The starting design is a 74-residue helical minibinder directed at an ankyrin repeat protein from the Colletotrichum gloeosporioides species complex. All structures and outcomes here are computational predictions, and none comes from an assay.

Target sequence: MDPGTALAIVGLSLQILGGVKEYYNSWKTCDDDVRQFLDDLQRLEAVLGHLQTTLKQPHLDATIISTICDACHKMKDEMDEVKAMFRKFKKDGSPSTMMQKLKHMERRVFYVFRKSTIARFMEIIEKILWQKVRNGFGCCKKVLMLLTTR

Starting binder sequence: DKEKRDLLNAILAYKLDGYSLLFQIFNAGGGDKDLHKQLAETAAKFTVKMKQYAQYAKDNGDFKTAKATEDQLS

This is the structural model for those sequences.
């Protein structure tokens, strides 16, 4: 339990997002919406990559680890839905519905950061940074509160 | 509507950049002044886009969205 489990879920999520990115990459010069989606995917991959680095820290508090594991389990459920939708869209290779499928994929991928899963990532960020920020990094606290406000 | 999409896309991008910077600050031990500066700049850009989106919503008669967006900035 459970940095290893969280790391595995983040790794699988990055693998799924990488596959989606590669599939759409060939259309990025054809449509600004595809290019924007790929840019946002790369940003999401960067967030998850930094989360991997955080999970490898040797001194995470047990409460922080538990919060991370809960968020990763929710993220896994959302990423399993992304994977299922991606498989369906690849199987139906119709170009006539390509942009509709892109919009559905975009919505599903970023649901993590717009609704139910975003609160869990914000809790992770708050708890991790609060461990460090309470030692004198007050400007980070103010910015964190701004970004987490709903 | 393309204007709405551009505003929401910018807001999402700055939010994701903010999350990345927060994790990077933690991973670097919290003392990297350049990362703190980047976070403050990203937060300022996020705030500007949120205000623009609130104004866009007002301009289109969507006063519920405008108020919700302004309340998030308070």
């Amino acid at each position: 339990m459970d940095p290893g489990t969280a790391l595995a879920i983040v790794g699988l999520s990055l693998q799924i997002l990488g596959g989606v990115k590669e599939y759409y990459n060939s259309w990025k010069t054809c449509d600004d919406d595809v290019r924007q989606f790929l840019d946002d995917l790369q940003r999401l991959e960067a967030v998850l990559g930094h989360l991997q680095t955080t999970l490898k820290q040797p001194h995470l508090d047990a409460t922080i680890i538990s919060t991370i594991c809960d968020a990763c389990h929710k993220m896994k459920d959302e990423m399993d839905e992304v994977k299922a939708m991606f498989r369906k869209f690849k199987k139906d290779g119709s170009p006539s519905t390509m942009m509709q499928k892109l919009k559905h994929m975009e919505r599903r991928v970023f649901y993590v950061f717009r609704k139910s899963t975003i609160a869990r990532f914000m809790e992770i960020i708050e708890k991790i940074l609060w461990q460090k920020v309470r030692n004198g990094f007050g400007c980070c606290k103010k910015v964190l509160m701004l970004l987490t406000t709903r | 509507d393309k204007e709405k999409r551009d505003l929401l896309n910018a807001i999402l991008a700055y939010k994701l950049d903010g999350y990345s910077l927060l994790f990077q600050i933690f991973n670097a031990g919290g003392g990297d002044k350049d990362l703190h500066k980047q976070l403050a700049e990203t937060a300022a850009k996020f705030t500007v886009k949120m205000k623009q989106y609130a104004q866009y919503a007002k301009d289109n008669g969507d006063f519920k969205t405008a108020k919700a967006t302004e309340d998030q900035l308070s």

The binder's first helix makes most of the contact. Near its beginning, R5 and D17 form salt bridges with target D33 and R43. Further along, binder L16, Y19, L22, F23 and F26 cover a largely hydrophobic surface that includes target V47, L51, F113 and I125, while binder Q24 and N27 hydrogen-bond to target H50 and T54. The second and third helices meet the target's C-terminal end.

Every replacement is in the binder, and each trial is made from, and compared with, the best design so far.

## Trial 1: L12R/H36W

Binder L12 rests against target F110, and H36, in the second helix, grazes target C140. What do arginine and tryptophan do here?

Result: The design is predicted to bind better, and both replacements are kept. R12 still meets F110 and adds salt bridges to target D40 and E106. W36 spreads over target L129, V133, C140 and L144. Charge pairing and added hydrophobic burial could each contribute.

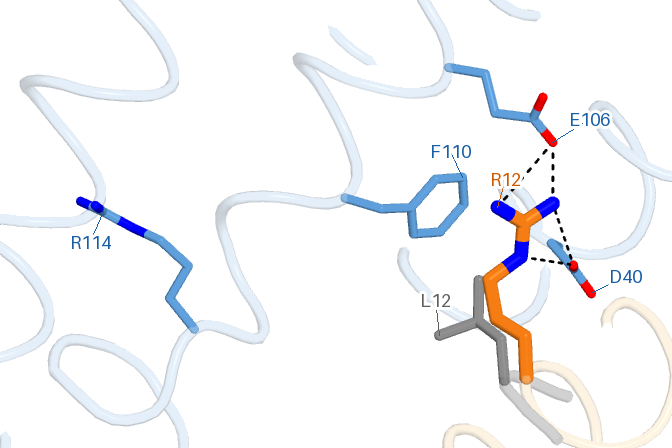
L12R beside target D40, E106, F110 and R114, with the old side chain gray, the new one orange and target residues blue. Throughout, dashed lines are the polar contacts of just the one model drawn; a bond that most other predictions lack is treated as absent in the text.

## Trial 2: N27A/L73I

Binder N27 hydrogen-bonds to target T54, Q57 and the backbone of H50. L73, in the third helix, brushes target K142 and L146. How do alanine and isoleucine compare?

Result: Computed binding goes down, and the pair is dropped. A27 keeps only a backbone hydrogen bond to Q57, while I73 settles against L146. Losing the asparagine's polar network is the likelier cause.

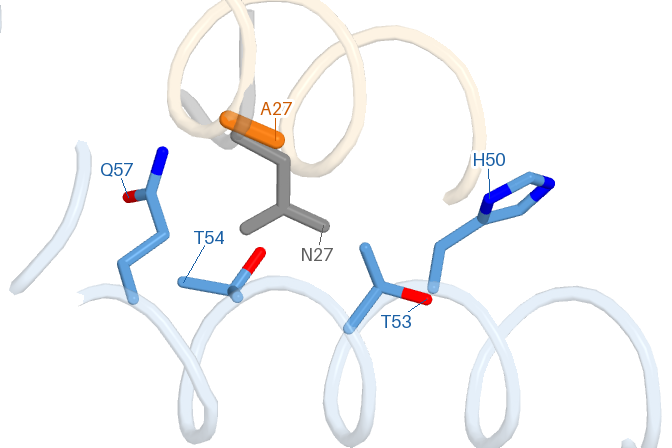
N27A with target H50, T53, T54 and Q57.

## Trial 3: N9S/N27S

Binder N9 lies against target Q36, and N27 bonds with target H50, T54 and Q57. What happens with serine at both positions?

Result: This design ranks worse and is set aside. S9 still touches Q36. S27 holds T54 and the backbone bond to Q57 but loses H50 and T53. Serine is probably too short to do all that the amide does, though N9S may share the cost.

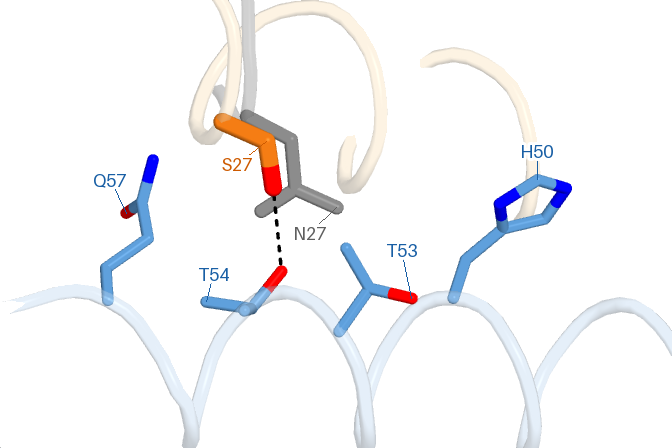
N27S with target H50, T53, T54 and Q57.

## Trial 4: A43M/L73S

Binder A43, in the second helix, touches target V143, and L73 skims target L146. What follows from lengthening one and shortening the other?

Result: Computed binding is about the same, so neither is kept. M43 adds target L147, and S73 stays marginal. Binder W36 loses target V133 and L144, which may offset the gain.

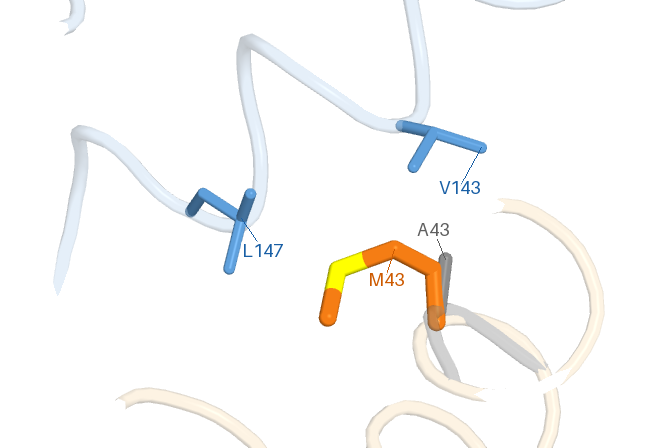
A43M with target V143 and L147.

## Trial 5: A40S

Binder A40, also in the second helix, has no lasting contact with the target. What does adding a hydroxyl do?

Result: The ranking hardly moves, and alanine stays. S40 finds no steady partner either, which probably explains the indifference.

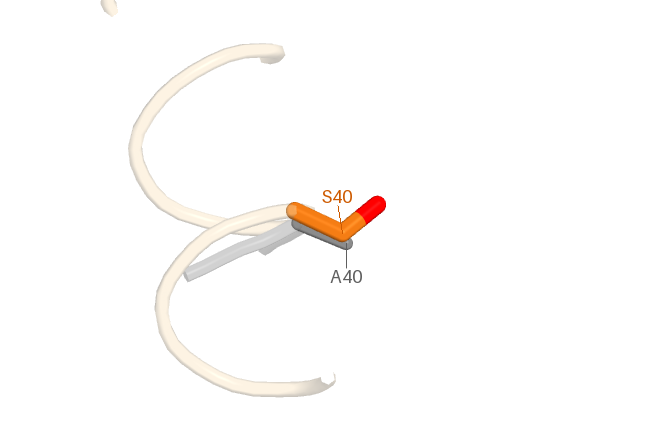
A40S, with no target residue near enough to be drawn.

## Trial 6: R12I/G30S

Binder R12 pairs with target D40 and E106 and lies against F110. G30, in a loop, just reaches target L129. How do isoleucine and serine fare?

Result: The design is predicted to bind far worse and is discarded. I12 loses both salt bridges and only grazes F110, while S30 lightly touches target L129 and K132. The lost charge pairing is the likely reason, although replacing a flexible loop glycine could also matter.

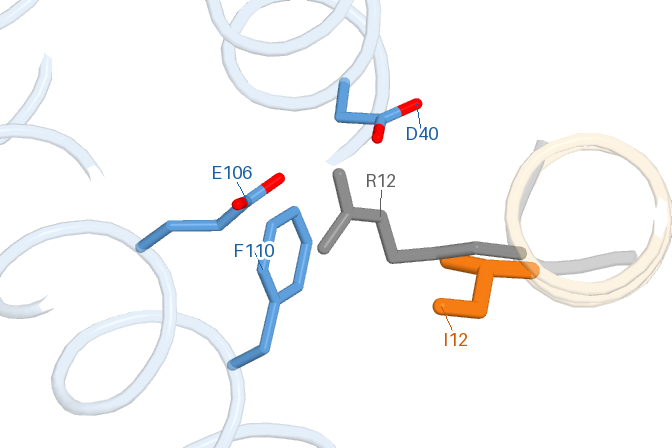
R12I with target D40, E106 and F110.

## Trial 7: L16I/F23Y

Binder L16 contacts target D40, R43 and F113. F23 sits among target V47, H50, L51, F121 and M122. What comes of swapping each for a close relative?

Result: The pair is computed to be unfavorable and is not kept. I16 trades D40 and F113 for target L44 and F110. Y23 retains its neighbors and adds target I125, but its hydroxyl gains no hydrogen bond. Either the altered branching at 16 or a polar group in a greasy pocket could be responsible.

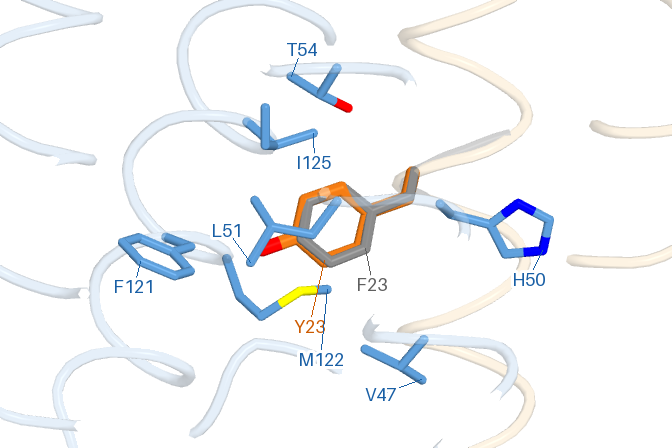
F23Y among target V47, H50, L51, F121, M122 and I125.

## Trial 8: W36Q/A43M

Binder W36 covers target L129, V133, C140 and L144, and A43 meets target V143. What changes with glutamine and methionine?

Result: The design ranks about level, and neither replacement is adopted. The glutamine touches only target F137, while M43 reaches V143 and L146. Tryptophan appears dispensable, at least alongside M43, which hints that R12 matters more in trial 1.

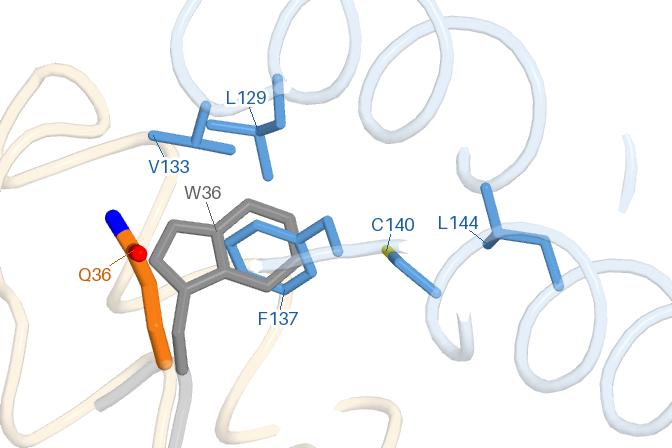
W36Q with target L129, V133, F137, C140 and L144.

## Trial 9: A13S

Binder A13, in the first helix, sits against target R43. What does a hydroxyl do at this position?

Result: Computed binding goes up, and S13 is carried forward. It keeps the R43 contact and hydrogen-bonds to target Q36 and D40. Unlike the serine in trial 5, this one has polar partners within reach, which probably accounts for the gain.

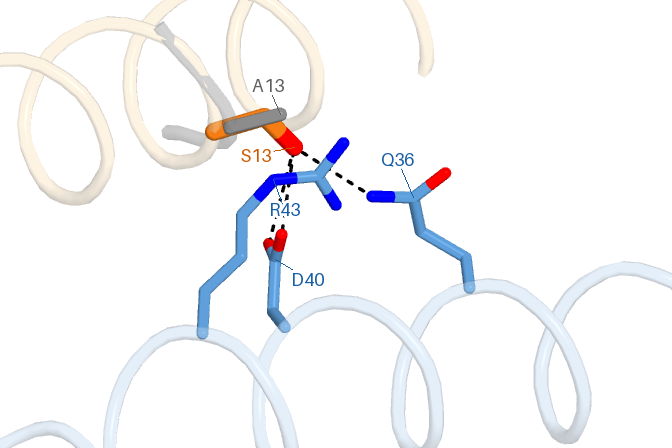
A13S with target Q36, D40 and R43.

## Trial 10: A43T/Q72E

Binder A43 touches target V143, and Q72, in the third helix, brushes target L146, T149 and R150. What is the effect of threonine and glutamate?

Result: Predicted binding is essentially unchanged, and both are left behind. T43 adds L146. E72 leans against R150 without forming a salt bridge, so the opposite charges seem to yield little.

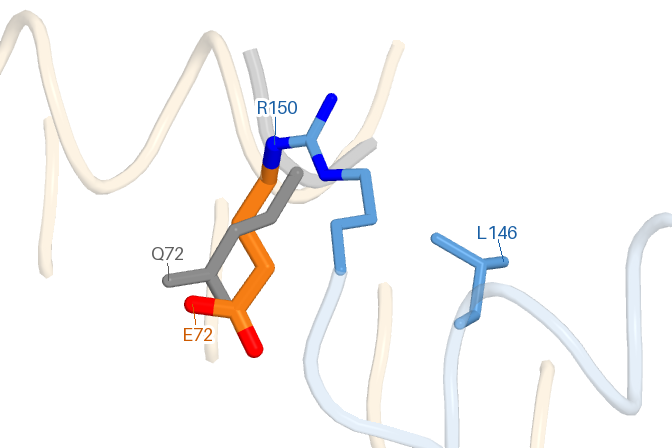
Q72E with target L146 and R150.

## Trial 11: Q72K

Binder Q72 has only glancing contact with target L146, T149 and R150. How does a positive charge fare there?

Result: The design ranks about the same, and glutamine remains. K72 merely skims L146 and R150. With neither charge making a clear difference, this position seems too loosely engaged to matter much.

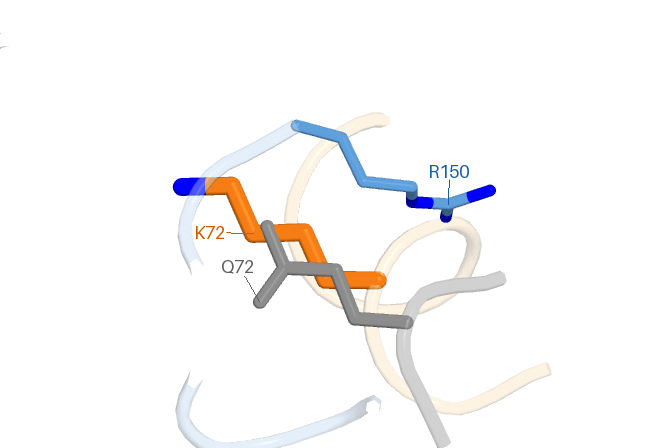
Q72K near target R150.

## Trial 12: S13G/Q72H

Binder S13 bonds to target Q36 and D40 and touches R43, while Q72 lies loosely by the target's C-terminus. What do glycine and histidine bring?

Result: Computed binding goes down sharply, and the pair is dropped. G13 loses the hydrogen bonds and hardly reaches D40 or R43. H72 bonds to the backbone of target L146 and touches R150. Since position 72 tolerates other replacements, glycine is the likelier cause, and it may also loosen the helix.

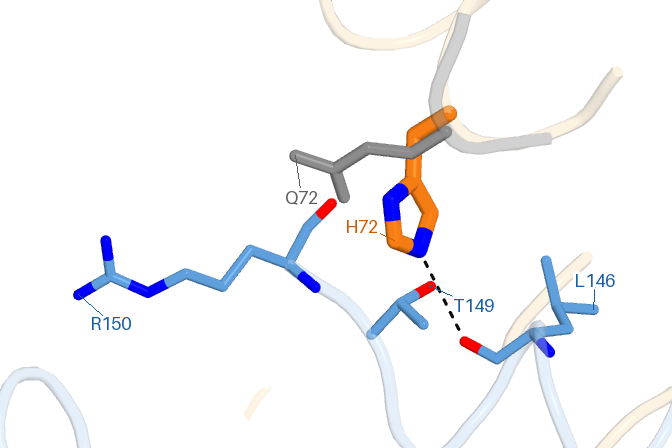
Q72H with target L146, T149 and R150.

## Trial 13: F23L/F46V

Binder F23 occupies the pocket of target V47, H50, L51, F121 and M122. F46, in the second helix, rests on target L146 and L147. What happens when both rings give way to smaller aliphatic side chains?

Result: The pair is computed to be favorable, and both are carried forward. L23 keeps the same neighbors, V46 only grazes L147, and binder F26 gains target L129. Leucine may fit the pocket more comfortably, but the contacts give no clear explanation, and neither replacement is tested alone.

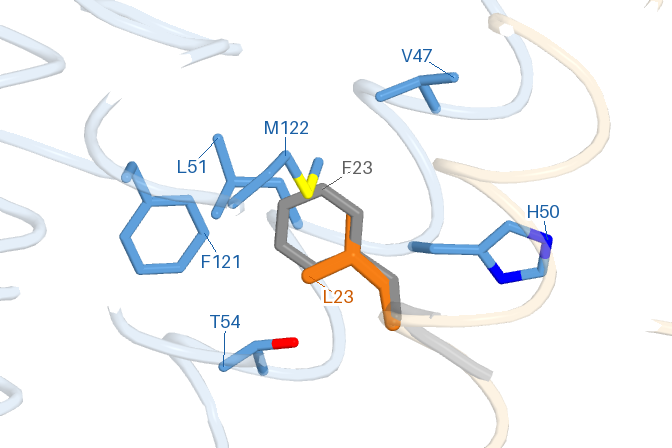
F23L among target V47, H50, L51, T54, F121 and M122.

## Trial 14: S13Y

Binder S13 nestles against target R43 and bonds to Q36 and D40. How does a hydroxyl on a large ring compare?

Result: The design ranks far worse, so serine stays. Y13 touches target D39 and hydrogen-bonds to R43, but the bonds to Q36 and D40 vanish. Binder R12 and L16 also lose packing against D40, suggesting that the ring crowds a closely fitted spot.

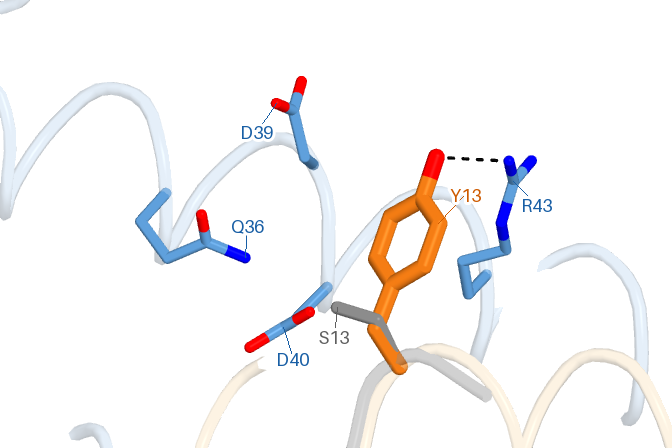
S13Y with target Q36, D39, D40 and R43.

## Trial 15: G18R

Binder G18, in the first helix, makes faint contact with target L147. What does a long, charged side chain do here?

Result: Computed binding holds roughly steady, and the replacement is not kept. R18 forms a salt bridge with target E126 but also comes near target R150. Attraction and repulsion may cancel.

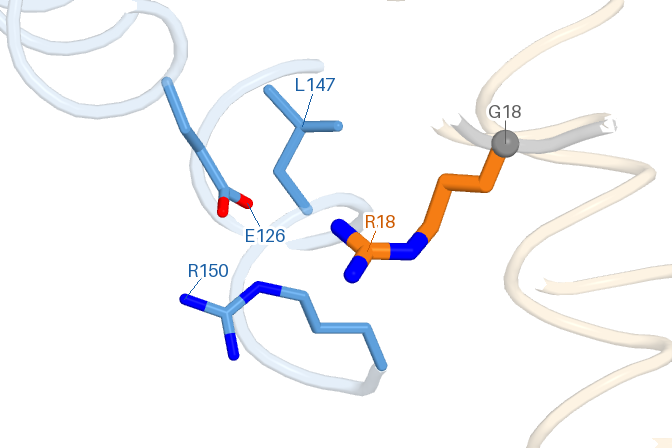
G18R with target E126, L147 and R150.

## Trial 16: N9D/L16A

Binder N9 touches target Q36, and L16 lies among target D40, R43, L44 and F113. What follows from aspartate and alanine?

Result: The pair is expected to hurt binding greatly and is discarded. D9 keeps Q36, but A16 reaches only R43. The lost leucine packing probably dominates, though a new negative charge near this acidic stretch of the target could add to it.

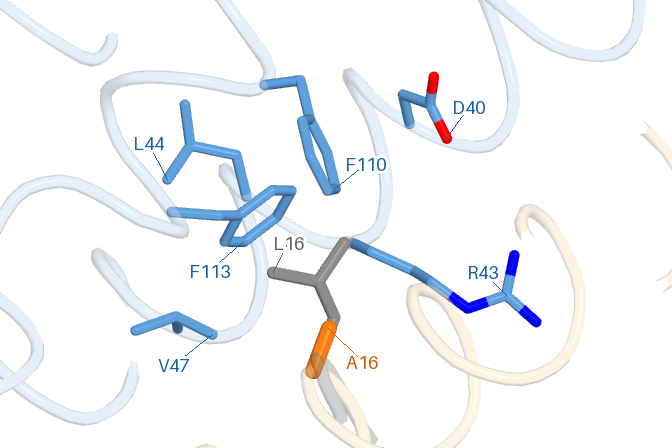
L16A with target D40, R43, L44, V47, F110 and F113.

## Trial 17: L73I

Binder L73 only skims target L146. What does isoleucine do on its own?

Result: The ranking is about the same, and leucine stays. I73 has only light contact with target K142 and L146. Although the background differs, this supports N27A as the costly replacement in trial 2.

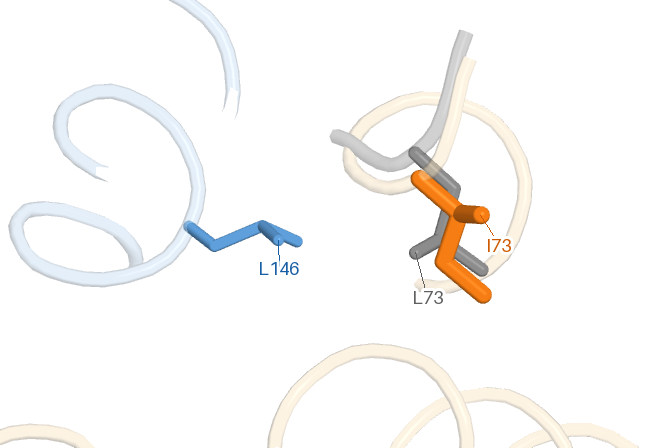
L73I near target L146.

## The best design

The overall best comes from trial 13 and carries L12R/A13S/F23L/H36W/F46V. It ranks far better than the start, and its interface is predicted with confidence.

Final binder sequence: DKEKRDLLNAIRSYKLDGYSLLLQIFNAGGGDKDLWKQLAETAAKVTVKMKQYAQYAKDNGDFKTAKATEDQLS

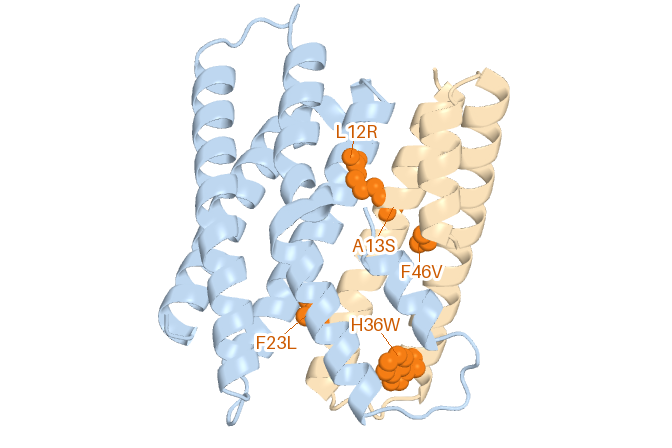
The final complex, with the target pale blue, the binder pale orange and side chains that differ from the start as orange spheres.

## What this target wants

The predictions favor a first helix that matches polar and hydrophobic patches in turn. At the polar end, they favor arginine at binder position 12, reaching target D40 and E106, and a small hydrogen-bonding serine at 13, facing target Q36 and D40. Binder R5 and D17 supply further salt bridges but are never varied.

In the middle, the preference is for leucine at 16 and a nonpolar side chain at 23, where leucine does best, in combination with V46. Binder Y19, L22 and F26, also never varied, complete the hydrophobic face. At the far end, asparagine at 27 is favored for its bonds to target H50, T54 and Q57. Binder positions 36, 40, 43, 72 and 73 appear more permissive.

The clearest thing to avoid is bulk at 13. The paired replacements also argue against glycine there, losing the charge at 12, shortening or rebranching 16, tyrosine at 23 and trimming 27. Extra contacts at the edges, including a salt bridge placed beside a like charge, bring little predicted benefit.